Side-chain swaps in a minibinder against V-type ATP synthase subunit F

Target, V-type ATP synthase subunit F from Synergistales: MSSNPGKLKMAAVGDYESILPFQAVGIDPFFMEQGEEEQLRNLLKQLLQERYAVVFMVDRLYETQQEFIRELNESYPVSILPVPGVQGSTGIGVESIRASVERAVGMDIFSVE

Starting binder, 65 residues: MIEEIKQVLENMPEDDLEDFMDSIEDVLEKLENHPDPDSPGMKSAQSFLKMVLKEIKEILKEKRS

The site is largely hydrophobic. It spans target strand residues Met10, Val54, Phe56 and Ser79 to Val83, bordered by helical Pro21, Phe22, Val25, Tyr62 and Asn73 and by loop residues including Lys7, Leu8 and Ile27. All structures and binding effects described here are computed, not measured. Each design makes swaps in the template, the best binder so far, and is compared with it.

Design 1. p.Phe48Tyr + p.Leu49Phe is predicted to improve binding and becomes the template. In helix 3, Tyr48 keeps the old ring's contacts with target Phe56 and Pro82 to Pro84, and adds a hydrogen bond to the Pro82 backbone. Phe49, like leucine, lies against target Phe22 and Phe56. The new bond, the larger aromatic surface or both may contribute.

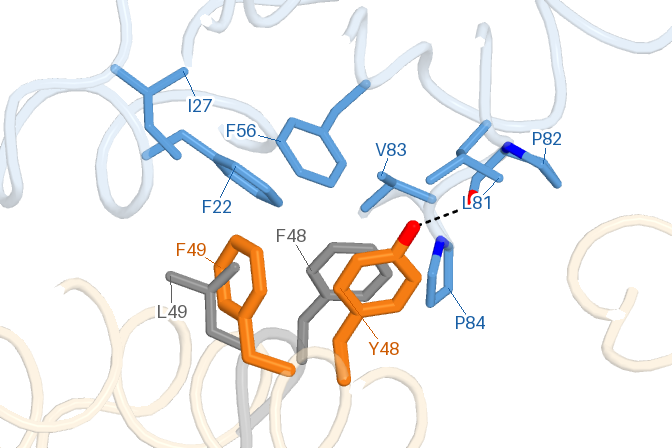
p.Phe48Tyr + p.Leu49Phe near target Phe22, Phe56 and Pro82, with old side chains gray, new ones orange and target residues blue. Only one of the repeated predictions is pictured each time, with dashes for its possible hydrogen bonds; the discussion ignores those that don't recur across predictions.

Design 2. p.Met1Ile + p.Asp16Glu + p.Ser23Asp leaves predicted affinity about level, so the template stays. N-terminal Ile1 retains target Pro82 to Pro84 but loses Asp59. In helix 2, Asp23 trades contact with target Met10 for hydrogen bonds to the Lys7 and Leu8 backbone, possibly an even exchange. Position 16 remains peripheral.

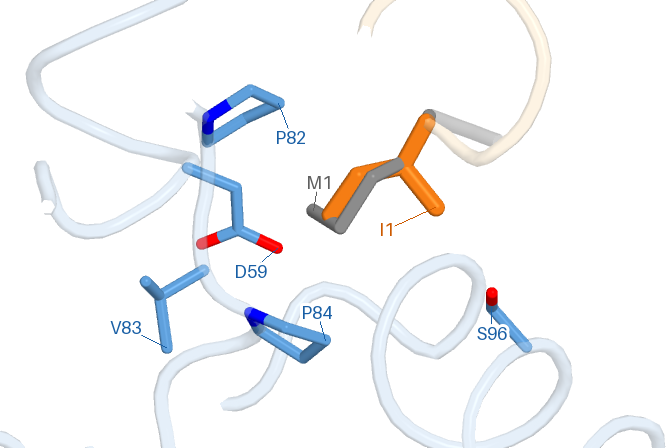
p.Met1Ile near target Asp59 and Pro82 to Pro84, with the old binder overlaid on the new pose.

Design 3. p.Val8Asp + p.Leu31Phe + p.Phe49Ser ranks lower and is dropped. Asp8 in helix 1 loses target Ser79 and places a charge against nonpolar Leu81. Ser49 gives up target Phe56 and only grazes Phe22. Both plausibly weaken hydrophobic packing, outweighing the added reach of Phe31 to target Pro21.

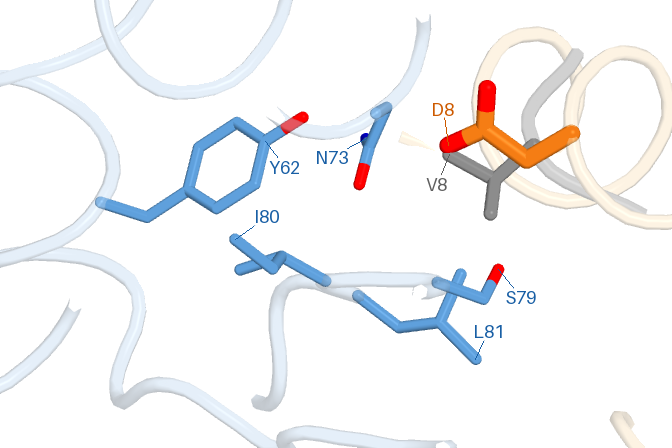
p.Val8Asp near target Ser79 and Leu81.

Design 4. With p.Met12Arg + p.Phe20Gln + p.Ser23Asn, predicted binding is essentially unchanged, and the template stands. Gln20 in helix 2 gives up the ring's contacts with target Met10, Phe56 and Leu81 but hydrogen-bonds to Ser79. Arg12 bonds to the target backbone at Asn73 and Tyr76, and Asn23 at Gly6 and Leu8. These polar gains may offset the lost packing.

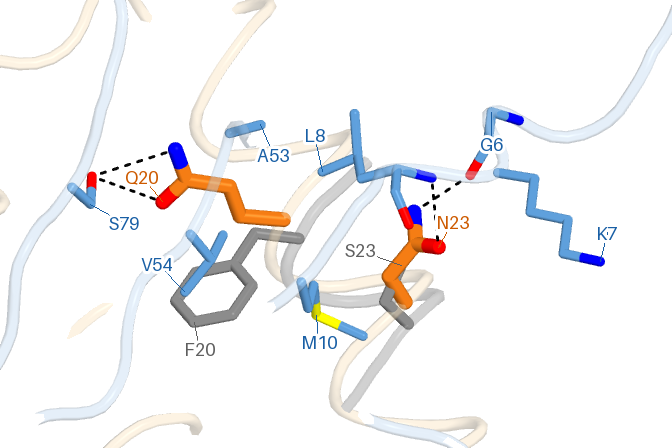
p.Phe20Gln + p.Ser23Asn near target Leu8, Met10, Val54 and Ser79.

Design 5. For p.Gln7Ala + p.Met12Arg + p.Leu31Ala, predicted affinity is higher, making this the template. Loop residue 12 exchanges packing against target Ser79 for hydrogen bonds to the Asn73 and Val78 backbone, whose carbonyls suit arginine's donor groups. Ala31 nearly loses target Val25, and position 7 has no stable partner. The binder also shifts, bringing its Leu9 onto target Leu81 and its Phe49 onto target Val25, so no swap takes sole credit.

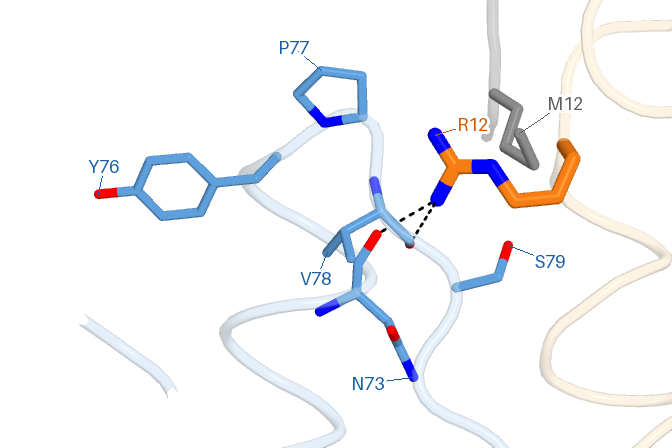
p.Met12Arg beside target Asn73 and Tyr76 to Ser79.

Design 6. p.Lys30Glu + p.Ala45Val + p.Tyr48Trp is predicted to destabilize the complex and is discarded. Trp48 loses target Phe22 and Pro82, including the backbone bond, and the pose moves. Tryptophan's bulk and differently placed donor may fit poorly here. Val45 gains packing against target Pro21 and Phe22, while Glu30 keeps Val25.

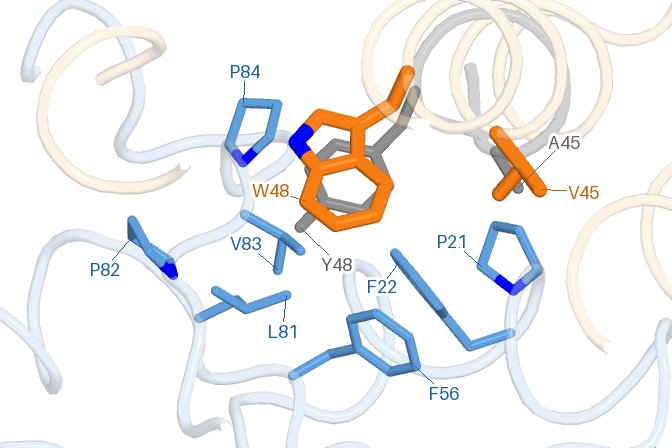
p.Tyr48Trp + p.Ala45Val near target Pro21, Phe22, Phe56 and Pro82.

Design 7. p.Glu4Ala + p.Pro40Thr + p.Tyr48Phe gives weaker predicted binding and is not kept. Without the hydroxyl, Phe48 cannot bond to the target Pro82 backbone. Ala4 in helix 1 also loses glutamate's packing and hydrogen bond with target Tyr62. Either loss could matter, whereas position 40 stays off the interface.

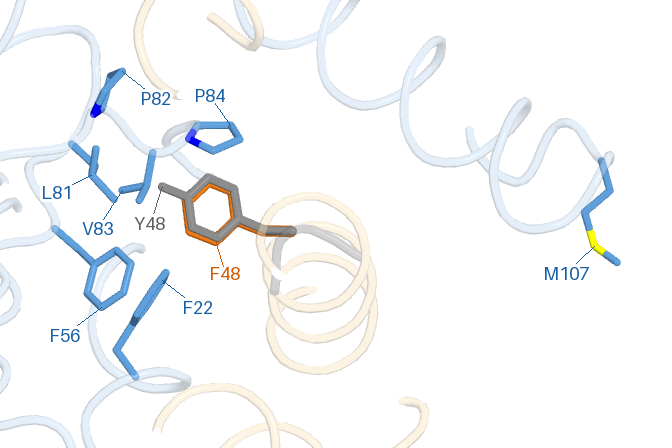
p.Tyr48Phe among target Phe22, Phe56 and Pro82 to Pro84.

Design 8. p.Asp26Glu + p.His34Tyr + p.Lys43Glu ranks about level with the template, which stays. Lengthening the acid at position 26 in helix 2 breaks its salt bridge with target Lys7, while loop residue Tyr34 settles against target Ala24. Position 43 has no steady contact. The salt bridge seems either minor or compensated.

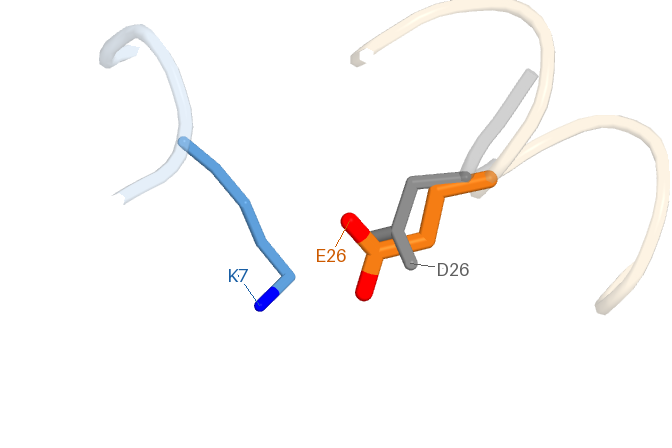
p.Asp26Glu beside target Lys7.

Design 9. p.Ile5Leu + p.Gly41Leu + p.Lys43Leu is predicted to impair binding and is set aside. Ile5 in helix 1 rests on target Leu81 and Pro82, which Leu5 only brushes, suggesting that branching matters as well as hydrophobicity. Leu41 makes glancing contacts around target Pro21, and Leu43 makes no lasting ones.

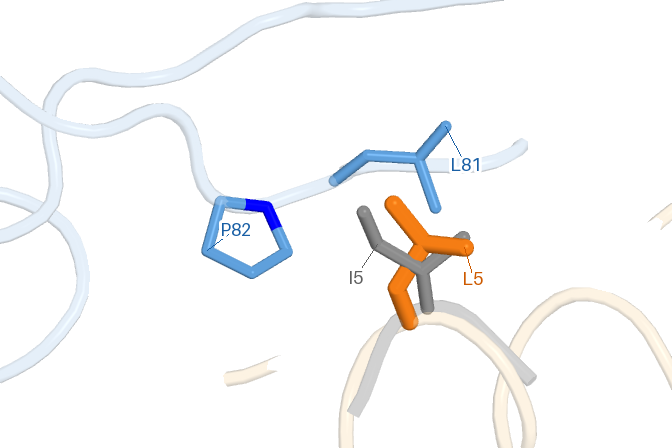
p.Ile5Leu beside target Leu81 and Pro82.

Design 10. p.Ile5Val + p.Val27Leu + p.Phe49Leu has little effect on predicted affinity, and the template holds. In a shifted pose, Leu27 in helix 2 adds target Met10 to its partners Val25 and Ile27. The smaller Val5 loses target Leu81, and Leu49 keeps only Phe56. Gains and losses in packing may cancel.

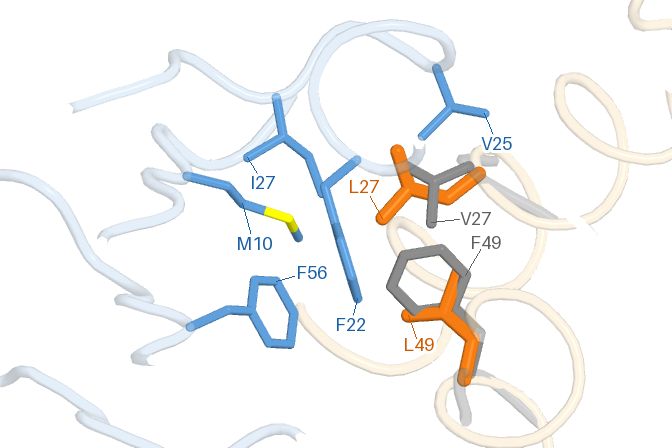
p.Val27Leu + p.Phe49Leu near target Met10, Phe22, Val25, Ile27 and Phe56.

Design 11. With p.Glu4Ile + p.Val27Leu + p.Gln46Arg, predicted binding is stronger, and all are carried forward. The longer Leu27 again reaches target Met10, now with binder Ile5 and Phe49 intact, a plausible source of the gain. Ile4 lies against target Tyr62 and Pro82 without glutamate's hydrogen bond. Position 46 has no steady partner.

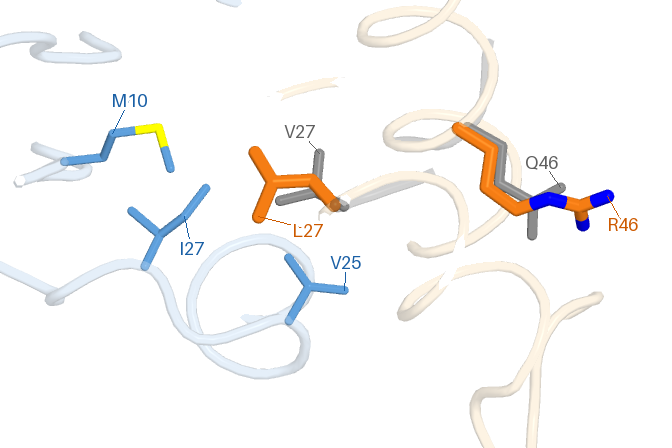
p.Val27Leu + p.Gln46Arg, shown with target Met10, Val25 and Ile27.

Design 12. p.Ile4Glu + p.Pro13Thr + p.Glu32Ala ranks about the same, leaving the template in place. Glu4 restores the hydrogen bond to target Tyr62 and keeps the packing, while positions 13 and 32 remain off the interface. Position 4 apparently accepts either glutamate or isoleucine.

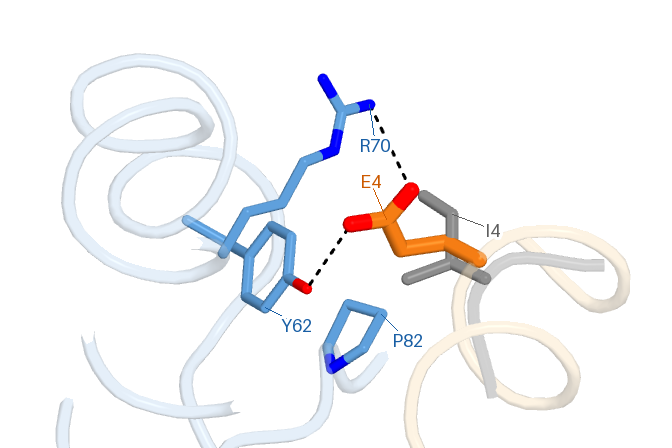
p.Ile4Glu near target Tyr62, Arg70 and Pro82.

Design 13. For p.Ile4Glu + p.Asp16Gln + p.Ser23Asp, predicted affinity is lower, and none is retained. Glu4 behaves as before, Gln16 skims target Pro77, and Asp23 keeps target Met10 while bonding to the Leu8 backbone. Binder Val8 loses target Asn73. Since Glu4 and Asp23 each appear in neutral designs, the contacts offer no clear explanation.

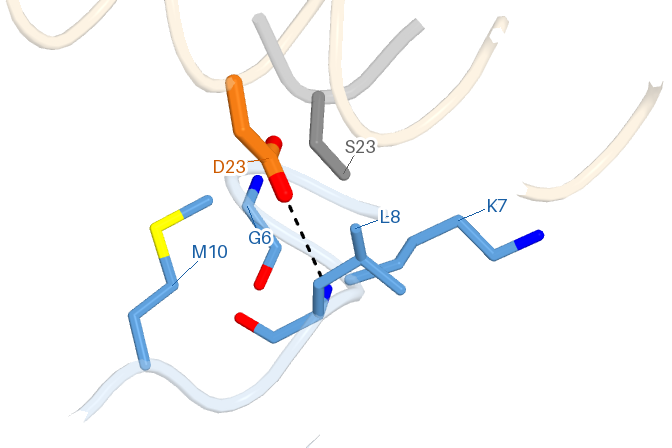
p.Ser23Asp near target Gly6, Lys7, Leu8 and Met10.

Design 14. p.Val8Ala + p.Lys30Leu + p.Gly41Asn ranks lower and is dropped. Ala8 is too short to maintain valine's packing against target Asn73, Ser79 and Leu81, a likely cost. Leu30 removes a positive charge near target Lys7 and Asn41 bonds to the target Glu17 backbone, but these do not appear to compensate.

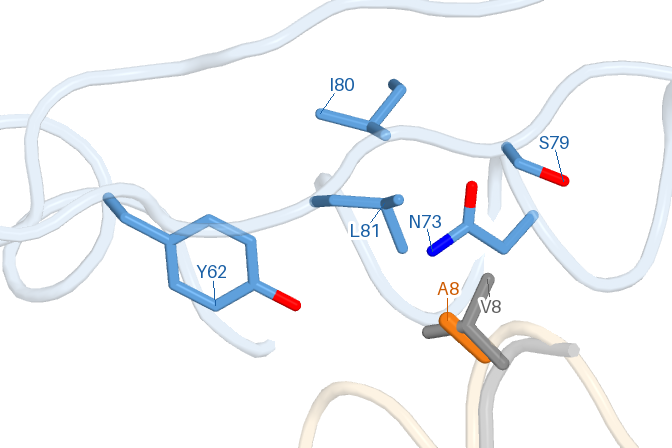
p.Val8Ala near target Asn73, Ser79 and Leu81.

Design 15. p.Glu25Tyr + p.Pro37Arg + p.Ser44Gly is predicted to stabilize the complex and becomes the template. Positions 25 and 37 have no steady target contact before or after, and Gly44 in helix 3 only grazes target Ile97 and Arg98. Binder His34 gains packing against target Ala24, but these small changes do not explain the result.

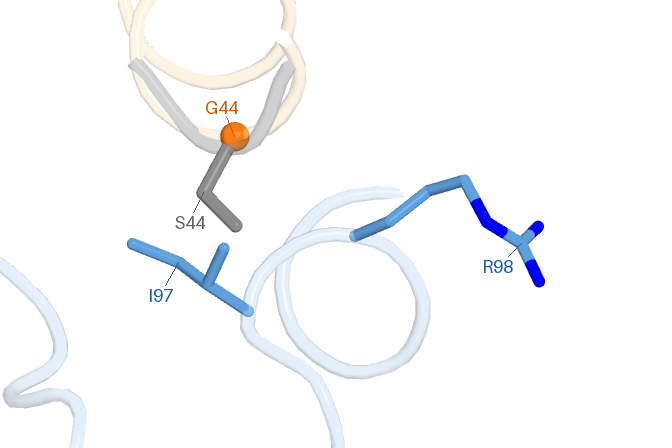
p.Ser44Gly near target Ile97 and Arg98, with the old binder overlaid on the new pose.

Design 16. With p.Met1Trp + p.Ile4Phe + p.Lys30Trp, predicted binding is far weaker, and the template stays. Trp1 loses target Asp59 and Val83, and Phe4 loses Pro82, although Trp30 adds Ala24. Binder Arg12 also loses its bonds to the target Asn73 and Tyr76 backbone. Rigid rings near the N terminus may keep helix 1 from seating closely.

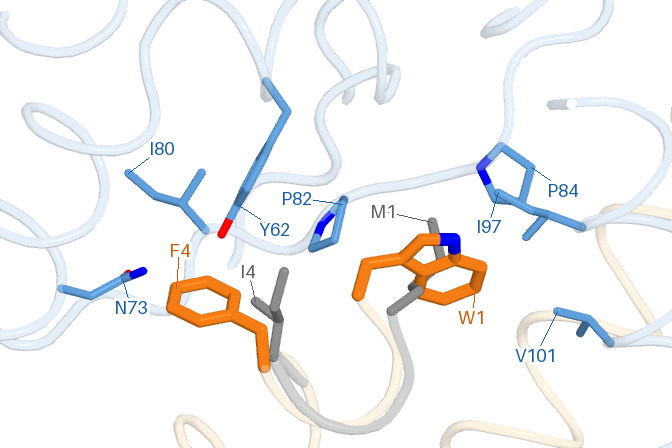
p.Met1Trp + p.Ile4Phe near target Tyr62, Pro82 and Pro84.

Design 17. p.Met1Ile + p.Gly41Leu + p.Met51Phe ranks much lower and is discarded. Ile1 again loses target Asp59, a loss tolerated in design 2. Leu41 now rests on target Pro21, Phe51 in helix 3 has no steady partner, and binder Arg12 loses its bond to target Tyr76. The contacts do not account for so large a drop.

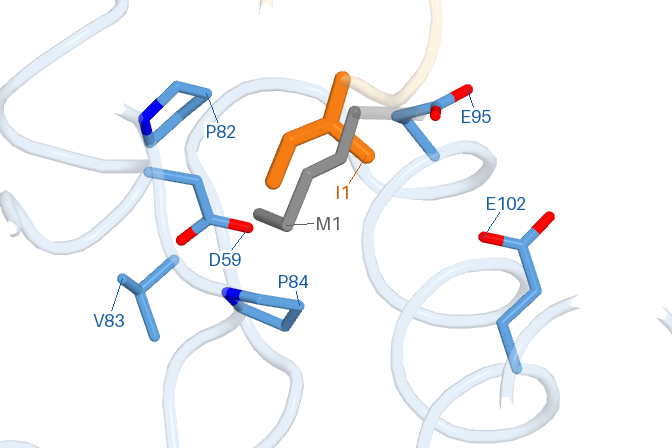
p.Met1Ile near target Asp59 and Pro82 to Pro84.

Design 18. p.Phe20Trp + p.Leu27Tyr + p.Met51Phe is predicted to impair binding severely and is not kept. Trp20 loses target Leu8 and Phe56 while gaining Ser79. Tyr27 keeps leucine's partners, and Phe51 reaches target Val101. Binder Val8, Leu9 and Arg12 all lose contacts, suggesting that the added bulk disturbs the neighboring helix.

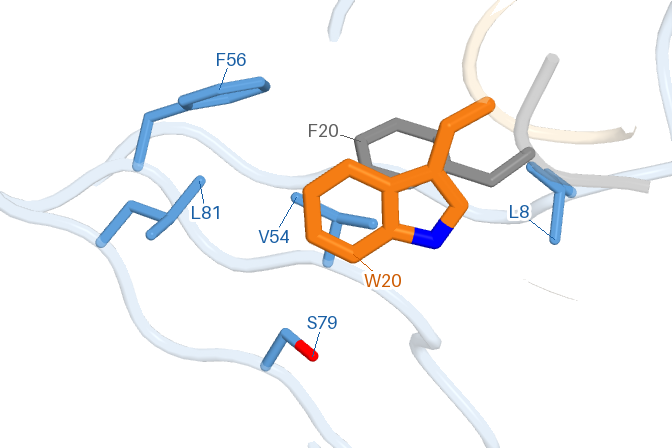
p.Phe20Trp among target Leu8, Val54, Phe56, Ser79 and Leu81.

Design 19. p.Leu9Phe + p.Asp26Gly + p.Met51Ile lowers predicted affinity, so the template stands. Phe9 in helix 1 still meets target Leu81, but binder Ile5 loses target Leu81 and Pro82, perhaps crowded out by the ring. Gly26 gives up a marginal contact with target Lys7 and may loosen helix 2. Ile51 has no steady partner.

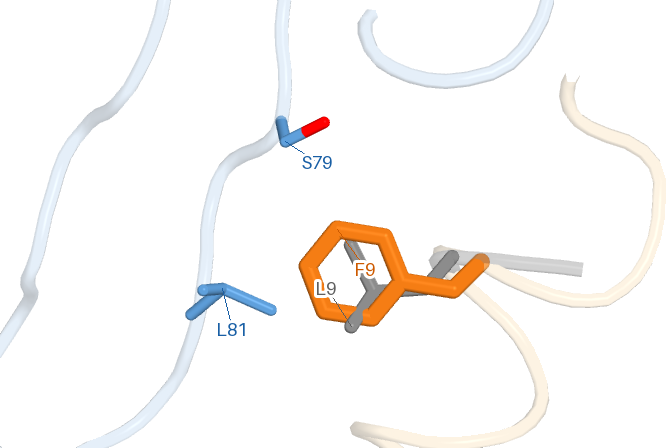
p.Leu9Phe near target Ser79 and Leu81.

The best binder is design 15, which also carries the swaps of designs 1, 5 and 11. It ranks far higher than the start, and its interface is predicted with confidence.

Final binder: MIEIIKAVLENRPEDDLEDFMDSIYDLLEKAENHPDRDSPGMKGARSYFKMVLKEIKEILKEKRS

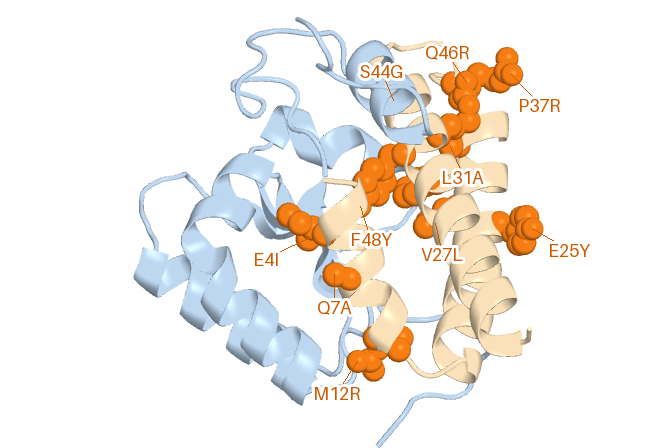
The final complex, with the target pale blue, the binder pale orange and side chains that differ from the start as orange spheres.

The predictions favor closely fitted hydrophobic packing with polar groups aimed at the target backbone, although no swap is tested alone. On the binder, Met1, Ile5, Val8 and Leu9 cover the target stretch from Ser79 to Pro84, and position 4 can be isoleucine or glutamate against target Tyr62. Binder Phe20, Leu27 and Phe49 supply aromatic and aliphatic surface to the patch around target Met10, Val25 and Phe56. At position 48, tyrosine combines packing with a bond to the target Pro82 backbone, while arginine at 12 offers donors to the backbone near target Asn73.

The predictions argue against large rings at binder positions 1, 4 and 9, tryptophan at 20 or 48, leucine at 5, alanine or aspartate at 8, and serine at 49. Every design that replaces binder Gly41 or Met51 also ranks lower, so both are best left in place despite their scant contact with the target.